# Mutations in a nanobody against a HigA family antidote protein

The target was the addiction module antidote protein, HigA family, from the Vibrio harveyi group.

Target sequence: MRSTKRKPCTVGEVLKLEFLEPLKISNADLAKAIGAHRNTVSNIINGKTALTSDLANKLAAALGNTPEFWLNIQHAVDVWDSKNTFEMTQKNIVPLVKLDSSMLAGGYALA

Starting nanobody, numbered sequentially along the chain: QVQLQESGGGLVQPGGSLRLSCAASGTDVRWSLLGWYRQAPGKERELVASIFLRRFIDYAESVEGRFTISRDNVKNTLYLQMNSLKPEDTAMYYCRDEFSESWGQGTQVTVSS

All structures and effects reported here were computed, not measured, with each outcome resting on an assessment of a predicted interface.

## Variant 1: F56M

F56M gave a large predicted loss against the starting design. In the nanobody's CDR2, F56 had rested against target residues C9, E13, V14, L17 and E18, but with methionine the complex could not be modelled reliably. A flexible chain, though still hydrophobic, probably could not replace the broad, rigid face of the ring.

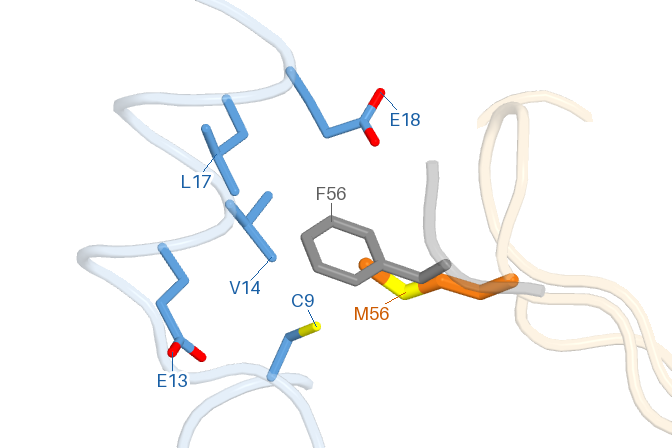
F56M is shown with target residues C9, E13, V14, L17 and E18 in blue, the old side chain in gray and the new one in orange. The close-ups each come from a single predicted structure, whose polar contacts are dashed; the text counts only contacts that most of the models share.

## Variant 2: L33R

With L33R, in CDR1, the modelled interaction got stronger. Leucine had made no consistent contact with the target, whereas the longer arginine grazed its P8, C9 and A76. The extra reach may have helped, although such light contact explains little. L33R was carried forward.

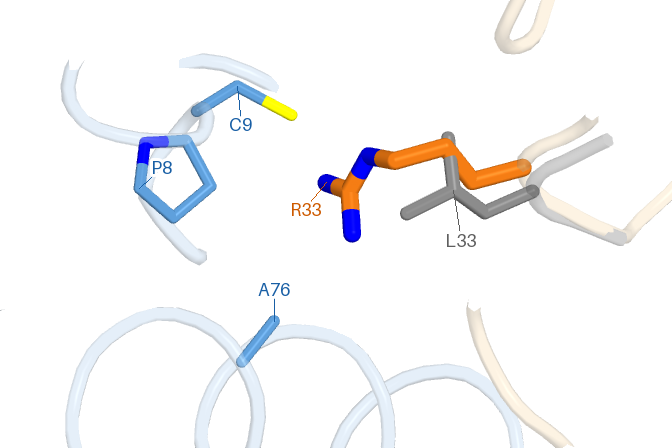
L33R is shown beside target residues P8, C9 and A76.

## Variant 3: R54T

Adding R54T, in CDR2, brought a predicted gain. A backbone hydrogen bond to the target's E18 remained, while arginine's salt bridge to that glutamate gave way to a hydrogen bond from threonine. A short hydroxyl-bearing side chain may engage the carboxylate with less loss of freedom than a long, mobile one. The best design so far now carried L33R+R54T.

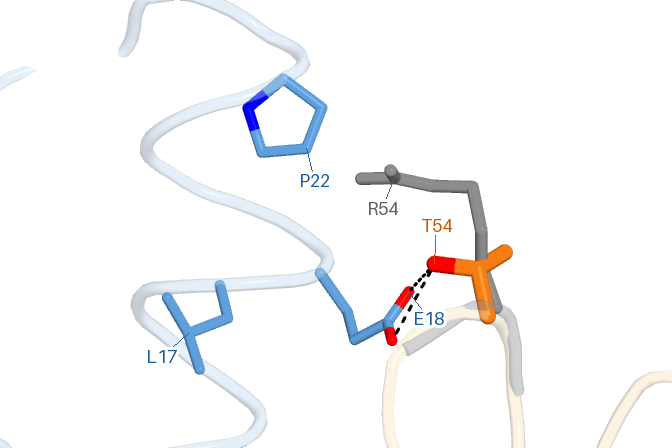
R54T is shown with target residues L17, E18 and P22.

## Variant 4: L53P

The L53P variant was expected to be a much weaker binder than the best design so far. L53, in CDR2, had lain against the target's V14, E18 and F69, and no dependable binding arrangement emerged with proline. Proline shortens the side chain and constrains the backbone, either of which could have upset this loop.

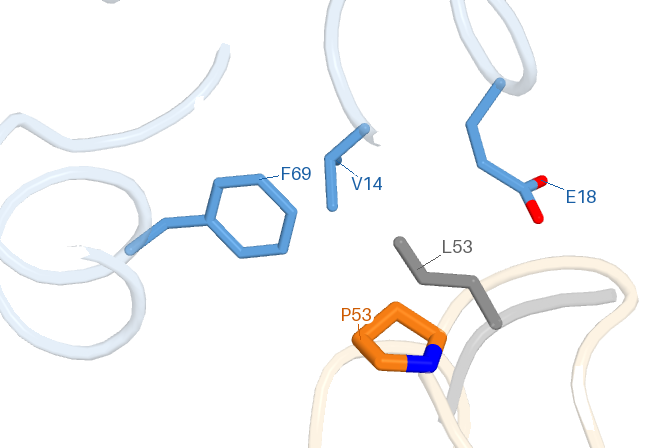
L53P is overlaid on the earlier design's pose, with target residues V14, E18 and F69.

## Variant 5: L53I

L53I weakened the modelled interaction. Isoleucine still met the target's E18 and F69 but lost V14, and a salt bridge gained between nanobody R55 and target E21 did not compensate. Since the two isomers are similarly hydrophobic, branching next to the backbone was the likely drawback. Leucine stayed.

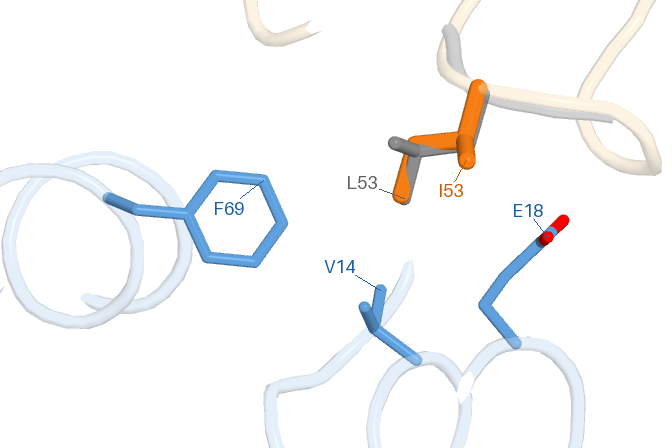
L53I is shown among target residues V14, E18 and F69.

## Variant 6: F52I

F52I, in CDR2, left predicted binding about the same and was not kept. Isoleucine retained the ring's contacts with target F69 and I73 but gave up C9. Nearby, nanobody W31 gained the target's F19 and N65, and L53 traded target V14 for F19. This repacking suggested that the site could do without an aromatic ring.

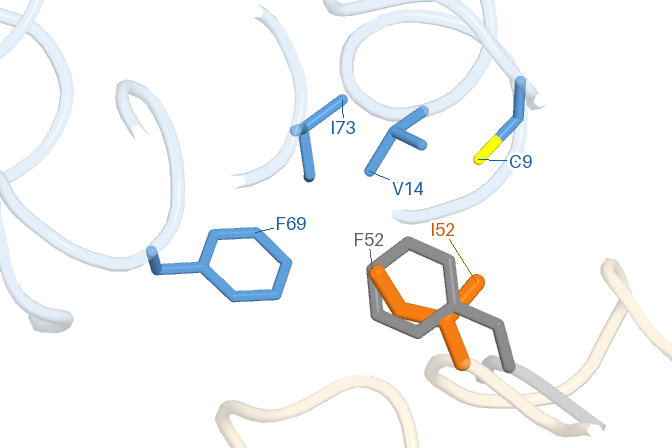
F52I is shown with target residues C9, V14, F69 and I73.

## Variant 7: F56V

A large predicted loss followed F56V. Where phenylalanine had covered the target's C9 and the helical stretch from E13 to E18, valine yielded no trustworthy model of the complex. It was probably too small to span that surface, and F56 was retained.

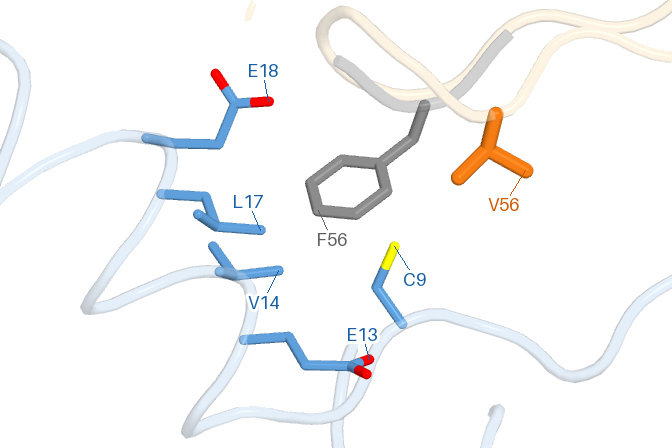
F56V is shown facing target residues C9, E13, V14, L17 and E18.

## Variant 8: F99Y

With F99Y, in CDR3, the nanobody was expected to be a weaker binder. Both rings leaned on the target's N72, so the contacts did not explain the difference. The added hydroxyl may have been costly to strip of water without a hydrogen-bonding partner. The mutation was dropped.

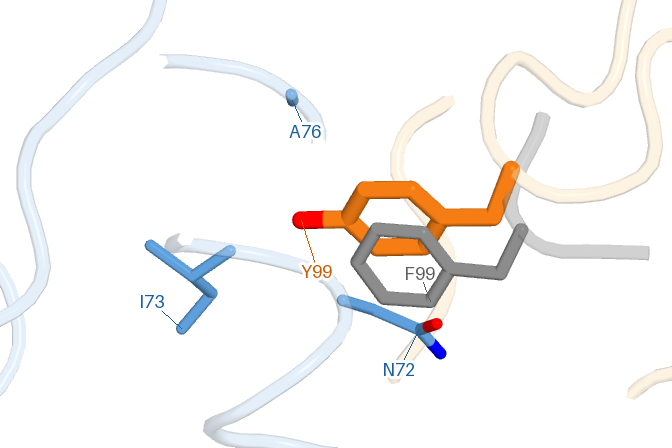
F99Y is shown near target residues N72, I73 and A76.

## Variant 9: R33F

The modelled interaction got weaker with R33F. Arginine's glancing contacts with target P8, C9 and A76 were replaced by an equally faint one with R2, although nanobody F99 picked up target I73. As both leucine and phenylalanine fared worse than arginine, this peripheral site may suit a long, polar side chain. R33 remained.

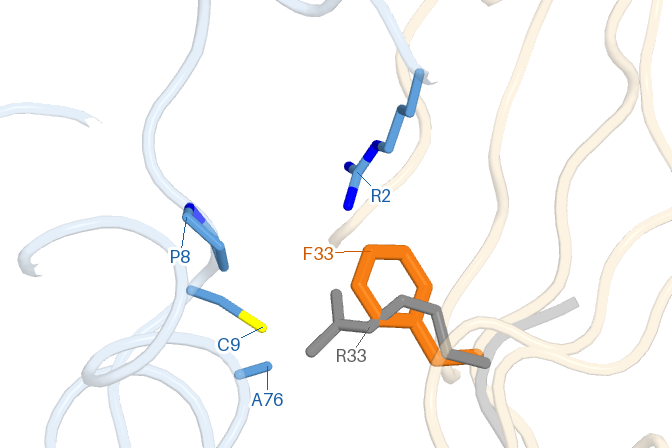
R33F is shown with target residues R2, P8, C9 and A76.

## Variant 10: L53S

L53S made the modelled interaction much weaker. With serine in place of the leucine that had touched target V14, E18 and F69, the nanobody could not be placed with any certainty. A small polar group presumably left this largely nonpolar patch unfilled.

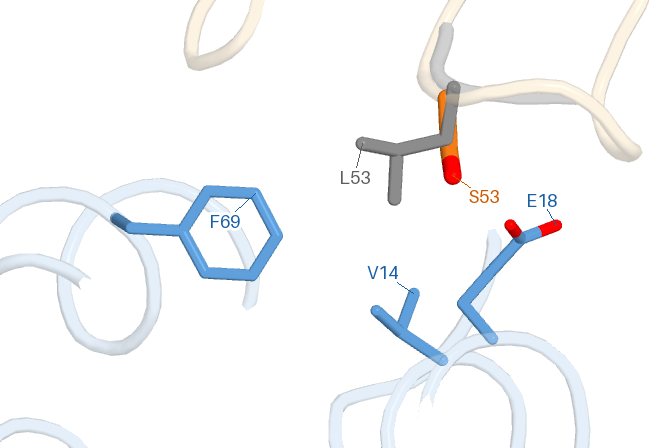
L53S is shown opposite target residues V14, E18 and F69.

## Variant 11: R55N

R55N, in CDR2, produced neither a predicted gain nor a loss. Asparagine kept the backbone hydrogen bond and close contact with the target's E18 and added another hydrogen bond to it, but lost arginine's contact with target L17. The positive charge therefore seemed dispensable. With nothing gained, R55 stayed.

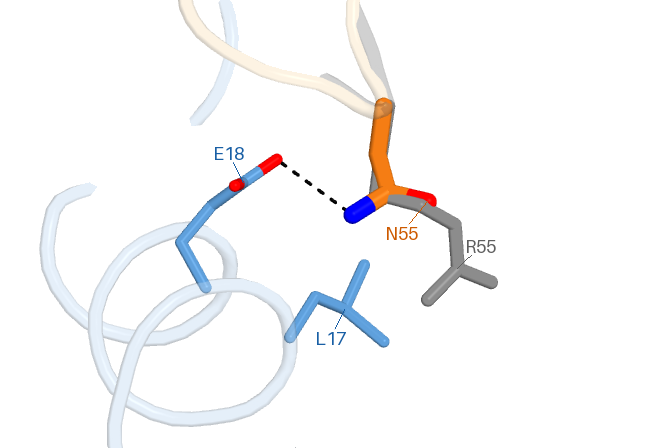
R55N is shown alongside target residues L17 and E18.

## Variant 12: L53F

For L53F, the predicted loss was large. No credible arrangement of the complex replaced the one in which leucine met target V14, E18 and F69. The rigid ring was probably too bulky, which together with the serine result suggested a site that restricts size in both directions.

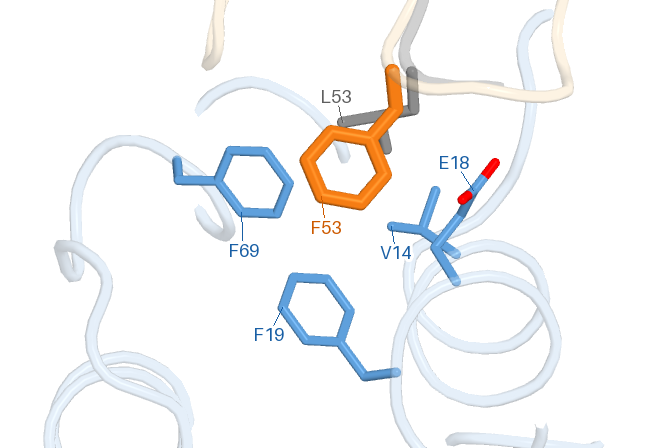
L53F is shown with target residues V14, E18, F19 and F69.

## Variant 13: F56W

The F56W variant was expected to bind about as well as the best design so far, and was not adopted. Tryptophan covered the same target residues, C9, E13, V14, L17 and E18, while close contact with E18 passed from nanobody R55 to T54. Set beside methionine and valine, it pointed to a preference for a flat aromatic face.

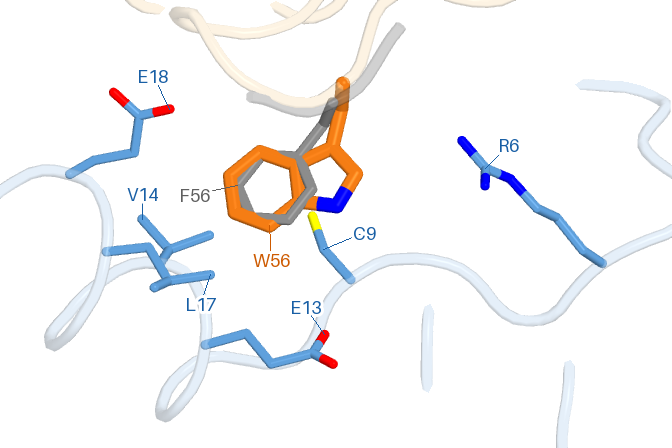
F56W is shown with target residues R6, C9, E13, V14, L17 and E18.

## Variant 14: F52M

The modelled interaction held steady with F52M, which was also set aside. Methionine stayed against target F69 and I73 and lost C9. Nanobody W31 again reached the target's F19 and N65, while L53 lost target V14. The site appeared to accept nonpolar side chains of several shapes.

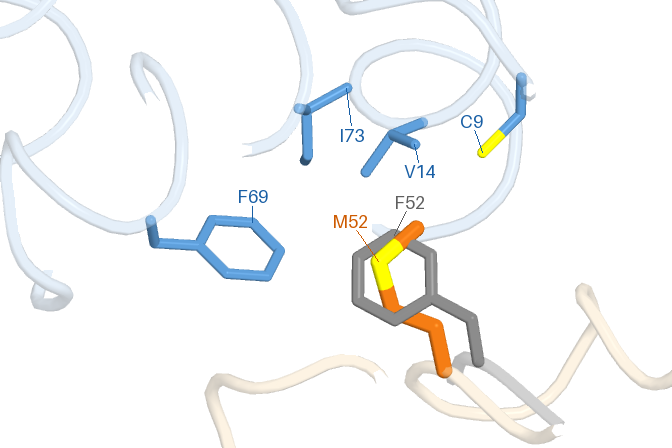
F52M is shown beside target residues C9, V14, F69 and I73.

## Variant 15: L53M

L53M made no appreciable difference to predicted binding, so leucine remained. Methionine preserved the contacts with target E18 and F69 and exchanged V14 for F19. Being flexible, close to leucine in size and unbranched near the backbone, it could probably adapt where the other replacements could not.

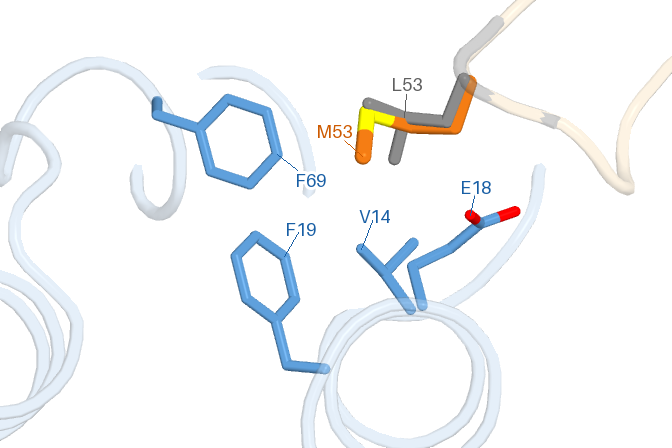
L53M is shown among target residues V14, E18, F19 and F69.

## Variant 16: F52L

F52L gave a predicted gain and joined L33R+R54T in the best design so far. Leucine held on to target F69 and I73 and released C9. Nanobody W31 gained the target's F19 and N65, and L53 moved from target V14 to F19. Isoleucine had caused the same changes without a gain, so the contacts alone did not explain the advantage; leucine's shape may simply have fitted better.

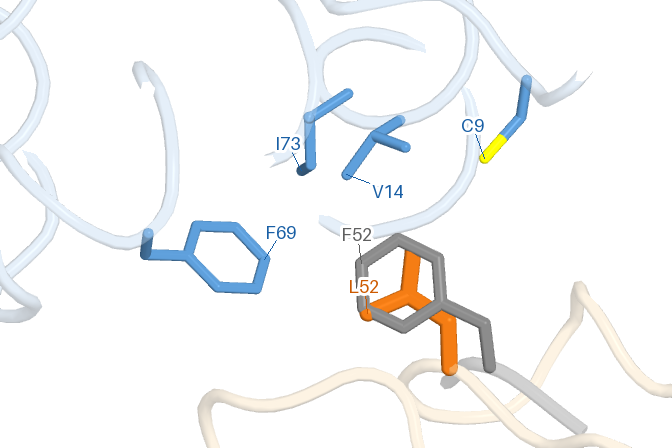
F52L is shown with target residues C9, V14, F69 and I73.

## Variant 17: L52E

With L52E, the modelled interaction got far weaker. Leucine had sat against the target's F69 and I73, whereas glutamate left the binding mode unresolved. Burying a carboxylate against these nonpolar side chains would probably cost hydration with no compensating partner. L52 was kept.

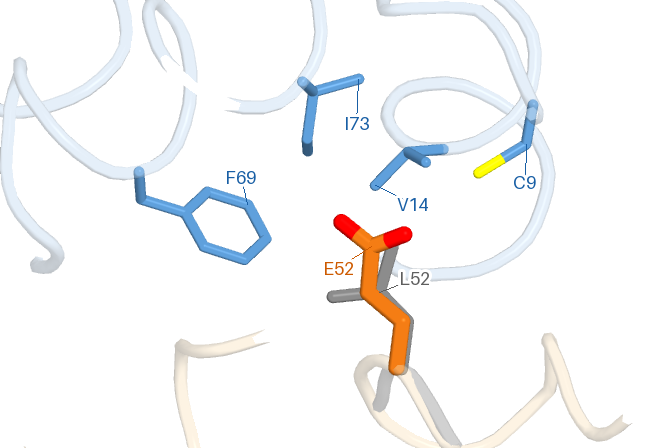
L52E is overlaid on the earlier design's pose, with target residues C9, V14, F69 and I73.

## Variant 18: F99L

The F99L variant was expected to be a much weaker binder and was discarded. Leucine still touched the target's N72 and also reached E68, but the salt bridge between nanobody D58 and target R6 disappeared. The ring may have helped hold the nanobody's overall orientation, although the local contacts did not account for so large an effect.

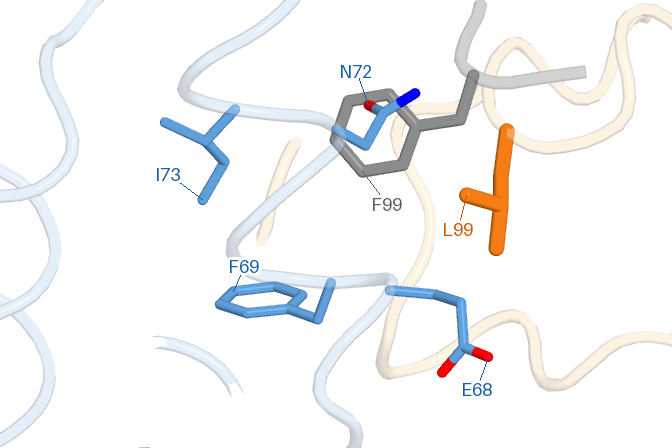
F99L is shown near target residues E68, F69, N72 and I73.

## The final design

The best design overall carried L33R+F52L+R54T. It was expected to be a much stronger binder than the starting nanobody, and its interface was modelled with confidence.

Final sequence: QVQLQESGGGLVQPGGSLRLSCAASGTDVRWSRLGWYRQAPGKERELVASILLTRFIDYAESVEGRFTISRDNVKNTLYLQMNSLKPEDTAMYYCRDEFSESWGQGTQVTVSS

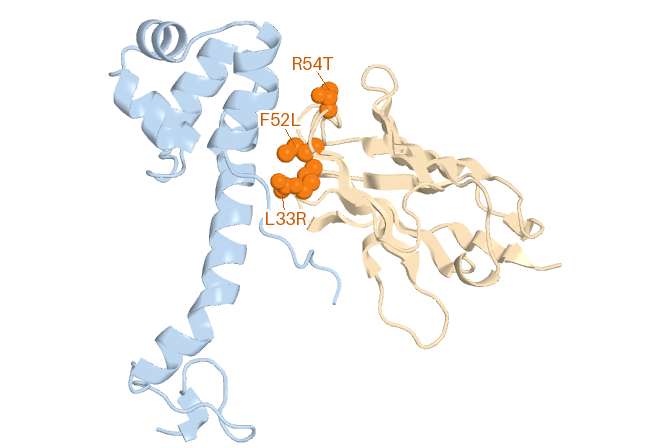
The whole final complex is shown with the target in pale blue, the nanobody in pale orange and the side chains that differ from the start as orange spheres.

## What the predictions favored

CDR2 carried most of the interface. The predictions favored an aromatic ring, phenylalanine or tryptophan, at nanobody position 56, over the target's C9, E13, V14, L17 and E18. Position 53, against target E18, F19 and F69, suited leucine or methionine. Position 52, against target F69 and I73, accepted several nonpolar residues and did best with leucine.

Around the target's E18, hydrogen bonding appeared to matter more than positive charge: threonine was preferred to arginine at nanobody position 54, and asparagine matched arginine at 55. Outside CDR2, the predictions favored arginine at 33 and phenylalanine at 99, beside target N72. Nanobody W31 lay against target F19, N65 and F69, and D58 paired with target R6, but neither was mutated, so their importance remained untested.

The largest predicted losses came from methionine or valine at 56, proline, serine or phenylalanine at 53, glutamate at 52 and leucine at 99. Isoleucine at 53, phenylalanine at 33 and tyrosine at 99 were also disfavored, though less severely.